# Substitutions in a nanobody against a bacterial Rossmann fold protein

The target is a bacterial protein annotated as a predicted Rossmann fold nucleotide-binding protein.

Target sequence: MGGGESAPPEDCAAAYRLGQLIAEEGWVLLNGGRPAGIMEASAKGAKDRGGLTIGILPGNSARHASKYIDIPVVTGMGDARNVINVLTSDAVVALPGKGGTISEVALALKNGKKVVLLNFDPGKIFETYRESGLLRNAGSPEEAVKIIRNEFCSGDRGGRPAEVVKK

Starting nanobody, numbered sequentially rather than by an antibody scheme: QVQLVESGGGLVQVGGSLRLSCVVSGSFSSSSPIGWYRQAPGKRREMVADIKGYGRILYAGSVKGRFTISRDNAKKTSYLQMNNVKPEDTGVYYCRLFDGQLYWGQGTQVTVSS

The predicted pose of the binder on its target:
């Protein structure tokens, strides 16, 4: 999750690398599916390494999906589709973004999802979730993946991202 | 059960051509994407080309203009036409299909000699 069409090049590079690492772990990448900014970069990274990519699209046509999305899910829900992204995810990585990204982080934390902030500082609004261990910080895509892997290794209570892919 | 079998690999001279085939057995949706990936010795597997069920095609930059992916849904087969091959095209070529889950073939070796 992160900035859209105006995302800085460094954030897109981090998203690309994150996508590669997700695929290398055998995990499934889930994002908003649009050919823009963070969404396109992360999907490209995962696809380049043969990972599975799912895009939860806001509109009513799969034709608007990034070329790097294997499975376009057409919702017609606009921004409301972000609930589907959050509830379906086993973990969330948030890159720098605006109100929409902050809203998605809040929704994820409220639903008990683990969130890693990758080079993203939303201030102290989520501090209680950091203290509870749901919210972690990462300075690199590699660190973000390490944090997620450690949570599954030390107390795995659910399926891995790759195991939640359904027909 | 779905199975993928690649064929057509082998030795090819630099600048030459080779056509790979991936035959899919079993039942799968004609809308499912089919892709080709390769792995050179000591390197990670990388995407070469992908073709959607609706015909949209994606190529890696390193092969664009030289390779052509196609599919024949009646024959349940994807083809990768490799033209003007280079030494860096050497590797094991895998077919990839998503249909309910991710399927990979066993791979076919392509070796480009000078």
């Amino acid at each position: 999750m992160g900035g859209g069409e105006s995302a800085p090049p460094e954030d897109c590079a981090a998203a690309y690398r994150l996508g590669q690492l997700i695929a290398e772990e055998g995990w499934v990448l889930l994002n908003g599916g649009r050919p823009a900014g963070i969404m396109e970069a992360s999907a490209k990274g995962a696809k380049d390494r043969g990972g599975l990519t799912i895009g939860i699209l806001p509109g009513n046509s799969a034709r608007h999906a990034s070329k790097y999305i294997d499975i376009p899910v057409v919702t017609g829900m606009g921004d409301a589709r972000n609930v589907i992204n959050v509830l379906t995810s086993d973990a969330v990585v948030a890159l720098p973004g605006k109100g929409g990204t902050i809203s998605e982080v809040a929704l994820a934390l409220k639903n008990g999802k683990k969130v890693v902030l990758l080079n993203f500082d939303p201030g102290k609004i989520f501090e209680t979730y950091r203290e509870s261990g749901l919210l972690r910080n990462a300075g690199s895509p590699e660190e973000a993946v390490k944090i997620i892997r450690n949570e599954f290794c030390s107390g795995d209570r659910g399926g891995r991202p790759a195991e939640v892919v359904k027909k | 059960q779905v199975q993928l079998v690649e064929s057509g690999g082998g030795l090819v001279q630099v600048g030459g051509s080779l056509r790979l085939s991936c035959v899919v057995s079993g039942s799968f949706s004609s809308s499912s994407p089919i892709g080709w990936y390769r792995q050179a010795p000591g390197k990670r597997r990388e995407m070469v080309a992908d073709i959607k069920g609706y015909g949209r095609i994606l190529y890696a930059g390193s092969v664009k203009g030289r390779f052509t992916i196609s599919r024949d849904n009646a024959k349940k087969t994807s083809y990768l036409q490799m033209n003007n091959v280079k030494p860096e095209d050497t590797g094991v070529y895998y077919c990839r299909l998503f249909d309910g889950q991710l399927y990979w073939g066993q791979g076919t070796q392509v070796t480009v000699s000078s």

All structures and binding effects described here are computed; none come from measurements.

## Serine in place of Arg56, tryptophan in place of Arg96, leucine in place of Phe98

The predicted affinity of this variant trails far behind that of the starting design, and it has no reliable pose. Originally, Arg96 in CDR3 forms a salt bridge with target Asp70 and hydrogen bonds to the backbone of target Gly50 and Gly51. Phe98 rests against target Leu52 and Ile71, while Arg56 only grazes the surface. Losing the Arg96 network is a plausible cause, although the substitutions are not separated.

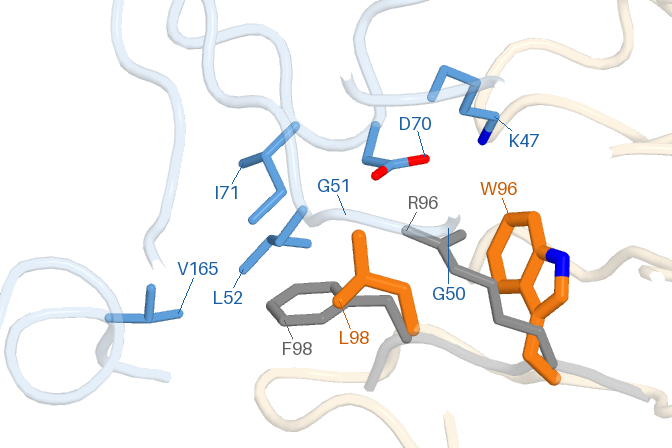
Tryptophan in place of Arg96 and leucine in place of Phe98, overlaid on the earlier pose near target Gly50, Leu52 and Asp70, with old side chains gray, new ones orange and target residues blue. Throughout, dashed lines are the polar contacts of just the one model drawn; the text goes by what most predictions agree on, which may be fewer bonds.

## Valine in place of Ile57, glutamate in place of Leu58, phenylalanine in place of Leu102

If you make these substitutions, predicted binding goes down sharply, leaving no dependable pose. Of the three original residues, only Leu58 in CDR2 makes substantial contact, lying against target Lys67 and Tyr68. A charged glutamate may be a poor replacement for that nonpolar packing.

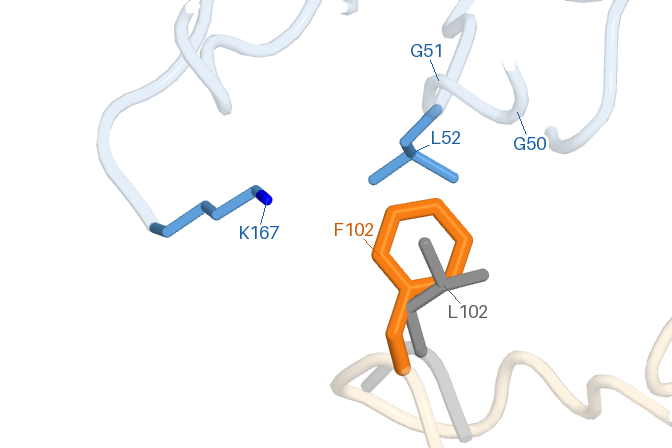
Phenylalanine in place of Leu102, near target Gly50, Gly51 and Leu52.

## Glutamate in place of Lys52, tryptophan in place of Asp99, isoleucine in place of Gly100

Modelled engagement of the target wanes greatly, and the nanobody's placement becomes uncertain. Lys52 in CDR2 donates hydrogen bonds to the backbone of target Lys67 and Ile69, whereas the two CDR3 residues contribute little contact. Glutamate might be repelled by nearby target Asp70, or the bulkier CDR3 might change shape.

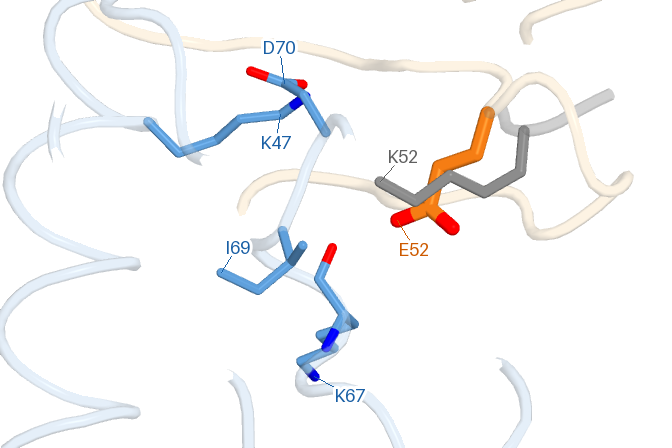
Glutamate in place of Lys52, near target Lys47, Lys67, Ile69 and Asp70.

## Alanine in place of Pro33 and Arg56, isoleucine in place of Phe98

It would seem that these substitutions leave predicted affinity lower. Pro33 in CDR1 and Arg56 only brush the target, so the clearest contact at stake is that of Phe98 with target Leu52 and Ile71. Without a trustworthy pose, the cause stays open.

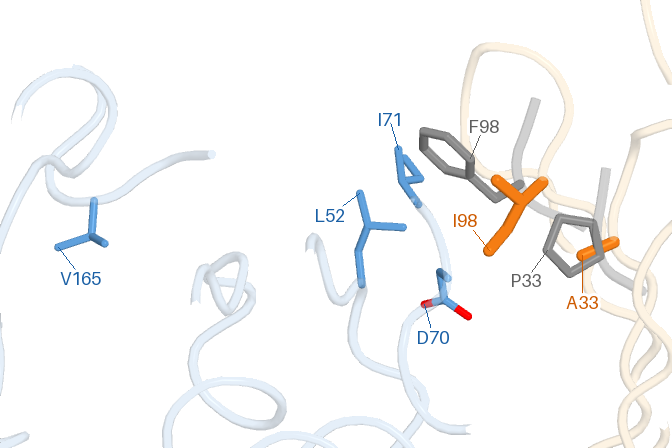
Isoleucine in place of Phe98 and alanine in place of Pro33, near target Leu52, Asp70 and Ile71.

## Arginine in place of Pro33 and Leu58, leucine in place of Arg96

The computed affinity falls far short of the running best, still the starting design, and no clear pose emerges. Leucine cannot reproduce the salt bridge from Arg96 to target Asp70. Arginine at 58 would also bring positive charge toward target Lys67, so either change could be costly.

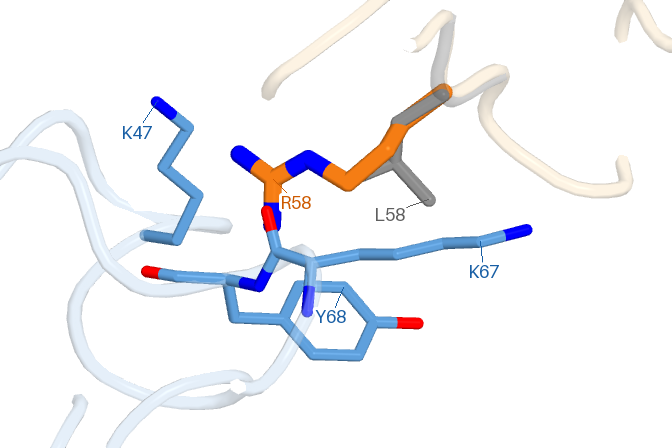
Arginine in place of Leu58, overlaid on the earlier pose near target Lys47, Lys67 and Tyr68.

## Phenylalanine in place of Ser29, asparagine in place of Ser32, proline in place of Lys52

Make these substitutions and predicted binding goes down, again without a settled pose. Neither CDR1 serine holds a steady contact with the target. Proline removes the hydrogen bonds of Lys52 and restricts the backbone, which may distort CDR2.

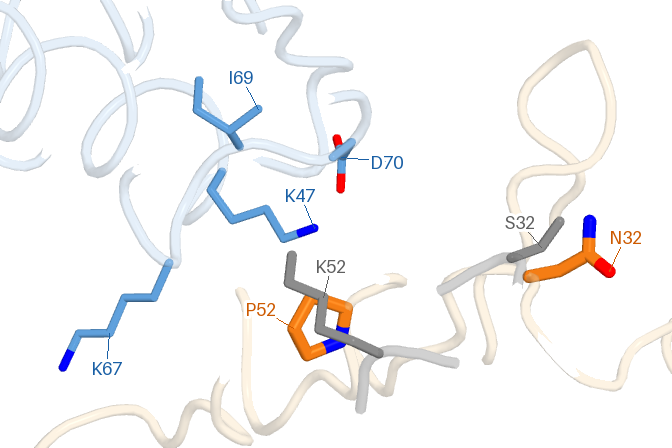
Proline in place of Lys52 and asparagine in place of Ser32, with target Lys47, Lys67, Ile69 and Asp70.

## Methionine in place of Lys52, tryptophan in place of Gly53, arginine in place of Gln101

Predicted engagement intensifies greatly, and all three substitutions enter the running best. Lys52 sits close to the like charge of target Lys47; methionine gives up the hydrogen bonds and instead packs against that lysine. Where Gly53 has no steady contact, tryptophan rests on target Pro72 and hydrogen bonds to the backbone of target Asp70. Position 101 remains without steady contact.

Elsewhere, binder Tyr54 and Leu58 gain packing, while binder Tyr37 loses a hydrogen bond. Relief of repulsion and added nonpolar contact probably help, but no single substitution can take the credit.

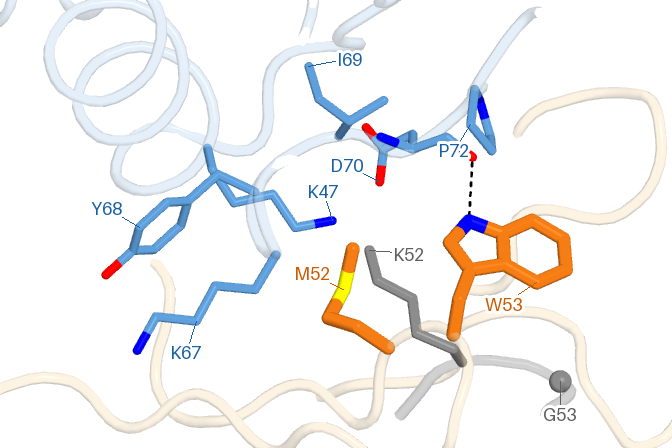
Methionine in place of Lys52 and tryptophan in place of Gly53, near target Lys47, Asp70 and Pro72.

## Asparagine in place of Ser32, Tyr54 and Asp99

These substitutions appear to leave computed affinity higher, and all are carried forward. None of the asparagines touches the target steadily, and the packing of Tyr54 against target Ala62 and Arg63 disappears. Binder Trp53 now reaches target Ala62 and binder Met52 reaches target Asp70, although Trp53 and binder Arg56 lose hydrogen bonds. CDR2 may settle more snugly, but the contacts do not clearly explain the gain.

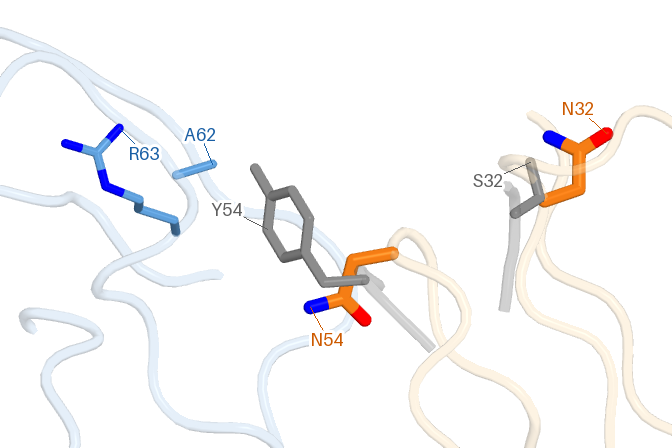
Asparagine in place of Tyr54 and Ser32, with target Ala62 and Arg63.

## Alanine in place of Phe98

The predicted affinity conferred by alanine exceeds that of the running best, so it is kept. Phe98 lies against target Leu52 and Ile71, whereas alanine touches target Asp70. Binder Pro33 also gains packing against Asp70, and binder Leu102 against target Gly51 and Leu52. Removing the ring may let these neighbors approach. The earlier leucine and isoleucine at 98 are bulkier than alanine and come with other substitutions, so those losses do not show that the ring is needed.

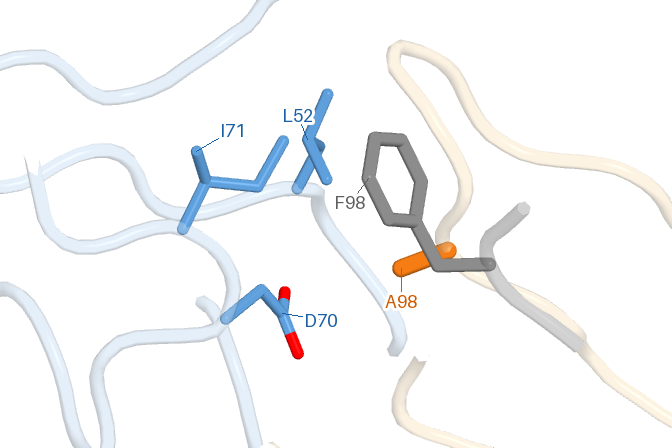
Alanine in place of Phe98, near target Leu52, Asp70 and Ile71.

## Arginine in place of Met52

If you make this substitution, modelled binding goes down. Arginine hydrogen bonds to the backbone of target Ser66 and Lys67, but gives up methionine's packing against target Lys47 and Asp70. Binder Arg56 and Leu58 each lose a contact too. The new hydrogen bonds apparently do not repay the lost packing.

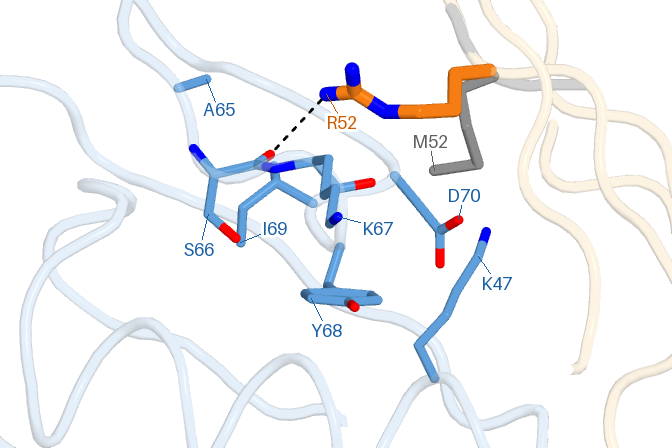
Arginine in place of Met52, near target Lys47, Ser66, Lys67 and Asp70.

## Phenylalanine in place of Trp53, leucine in place of Arg56 and Arg96

Computed engagement wanes steeply, with no reliable pose. The variant shrinks the ring that spans target Ala62 and Pro72, replaces the arginine resting on target Lys67, and removes the polar network of Arg96. Any of these could contribute.

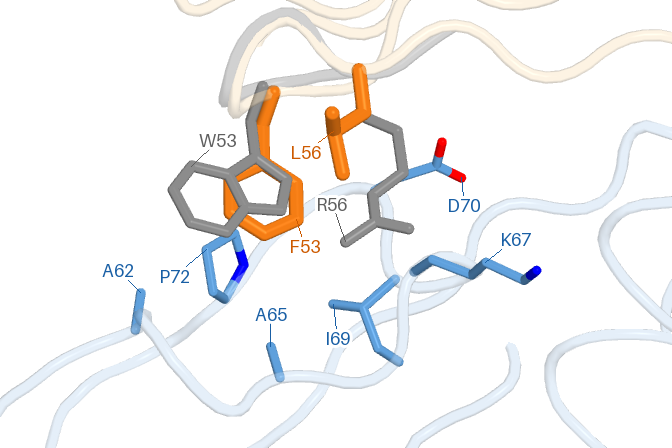
Phenylalanine in place of Trp53 and leucine in place of Arg56, overlaid on the earlier pose near target Ala62, Lys67 and Pro72.

## Leucine in place of Met52 and Trp53, isoleucine in place of Leu102

This set leaves predicted affinity much lower. Binder Leu52 touches target Lys67 rather than Lys47 and Asp70. Binder Leu53 keeps target Pro72 but loses Ala62, and binder Ile102 keeps target Leu52 but loses Gly51. All three remain hydrophobic, which suggests that reach and shape also matter.

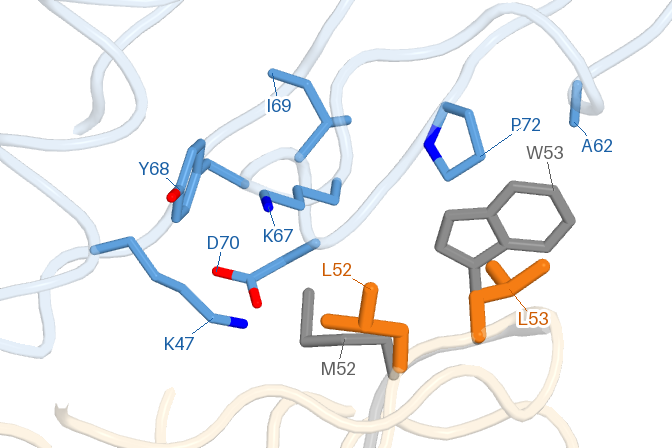
Leucine in place of Met52 and Trp53, near target Lys47, Ala62, Lys67 and Pro72.

## Glutamine in place of Asp50

The modelled affinity conferred by glutamine trails that of the running best by a wide margin. Asp50 in CDR2 forms a salt bridge with target Lys47. Glutamine still packs there but offers only a neutral hydrogen bond, and binder Arg44 and Leu58 each lose a contact. The charge pair seems worth more than relief from the like charge of nearby target Asp70.

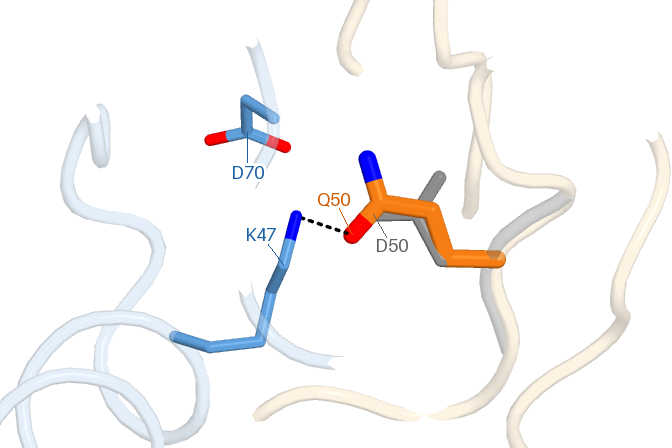
Glutamine in place of Asp50, near target Lys47 and Asp70.

## Asparagine in place of Arg96, tryptophan in place of Arg101, lysine in place of Leu102

With these substitutions, expected binding drops sharply and the pose is unresolved. Asparagine lacks the charge and reach that pair Arg96 with target Asp70. Lysine puts a charge where Leu102 meets target Gly51 and Leu52. Both seem likelier causes than replacing Arg101, which hardly contacts the target.

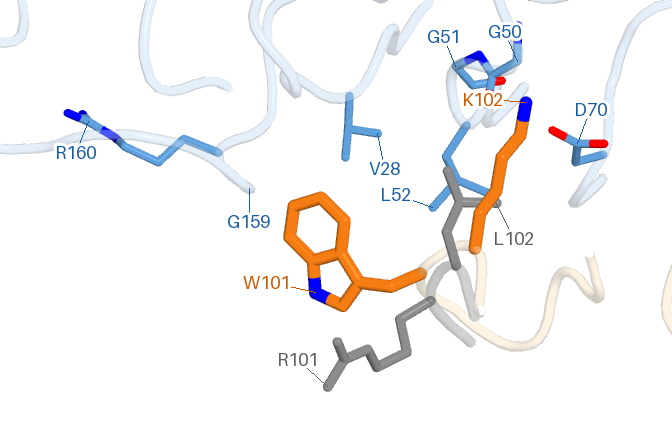
Tryptophan in place of Arg101 and lysine in place of Leu102, overlaid on the earlier pose near target Gly50, Gly51 and Leu52.

## Serine in place of Pro33, leucine in place of Trp53, tryptophan in place of Leu58

Predicted engagement weakens greatly, and no convincing pose remains. All three original residues pack against the target: Pro33 at Asp70, Trp53 at Ala62 and Pro72, and Leu58 at Lys47, Lys67 and Tyr68. Leucine may be too small at 53 and tryptophan too large at 58, though neither is tested alone.

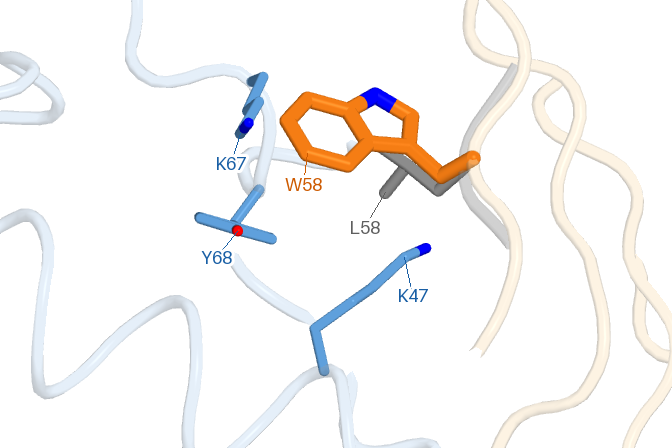
Tryptophan in place of Leu58, overlaid on the earlier pose near target Lys47, Lys67 and Tyr68.

## The overall best design

The best design is the variant that introduces Ala98, which also carries Asn32, Met52, Trp53, Asn54, Asn99 and Arg101. It is predicted to bind far better than the start, with a confidently modelled interface.

Final sequence: QVQLVESGGGLVQVGGSLRLSCVVSGSFSSSNPIGWYRQAPGKRREMVADIMWNGRILYAGSVKGRFTISRDNAKKTSYLQMNNVKPEDTGVYYCRLANGRLYWGQGTQVTVSS

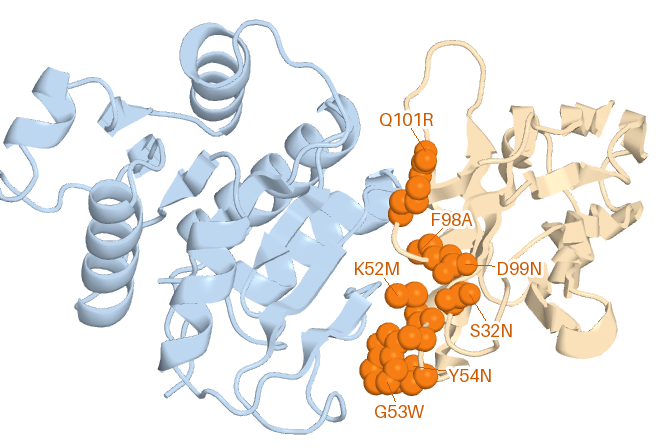
The final complex, with the target pale blue, the binder pale orange and side chains that differ from the start as orange spheres.

## What this target wants from a binder

The predictions favor two complementary charges: binder Asp50 against target Lys47, and binder Arg96 against target Asp70. A single substitution supports Asp50. Every variant lacking Arg96 fares far worse, though each carries other changes.

Around these pairs, they favor flexible, nonpolar methionine at 52, a large aromatic at 53, small alanine at 98, and leucines at 58 and 102. Of these, only positions 52 and 98 are tested alone. Binder framework residues Tyr37, Arg44, Arg45, Met47 and Trp104 also contact the target but are never varied.

The predictions argue against neutralizing either salt bridge, placing a charge or proline at 52, shrinking Trp53, or adding charge or bulk at 58.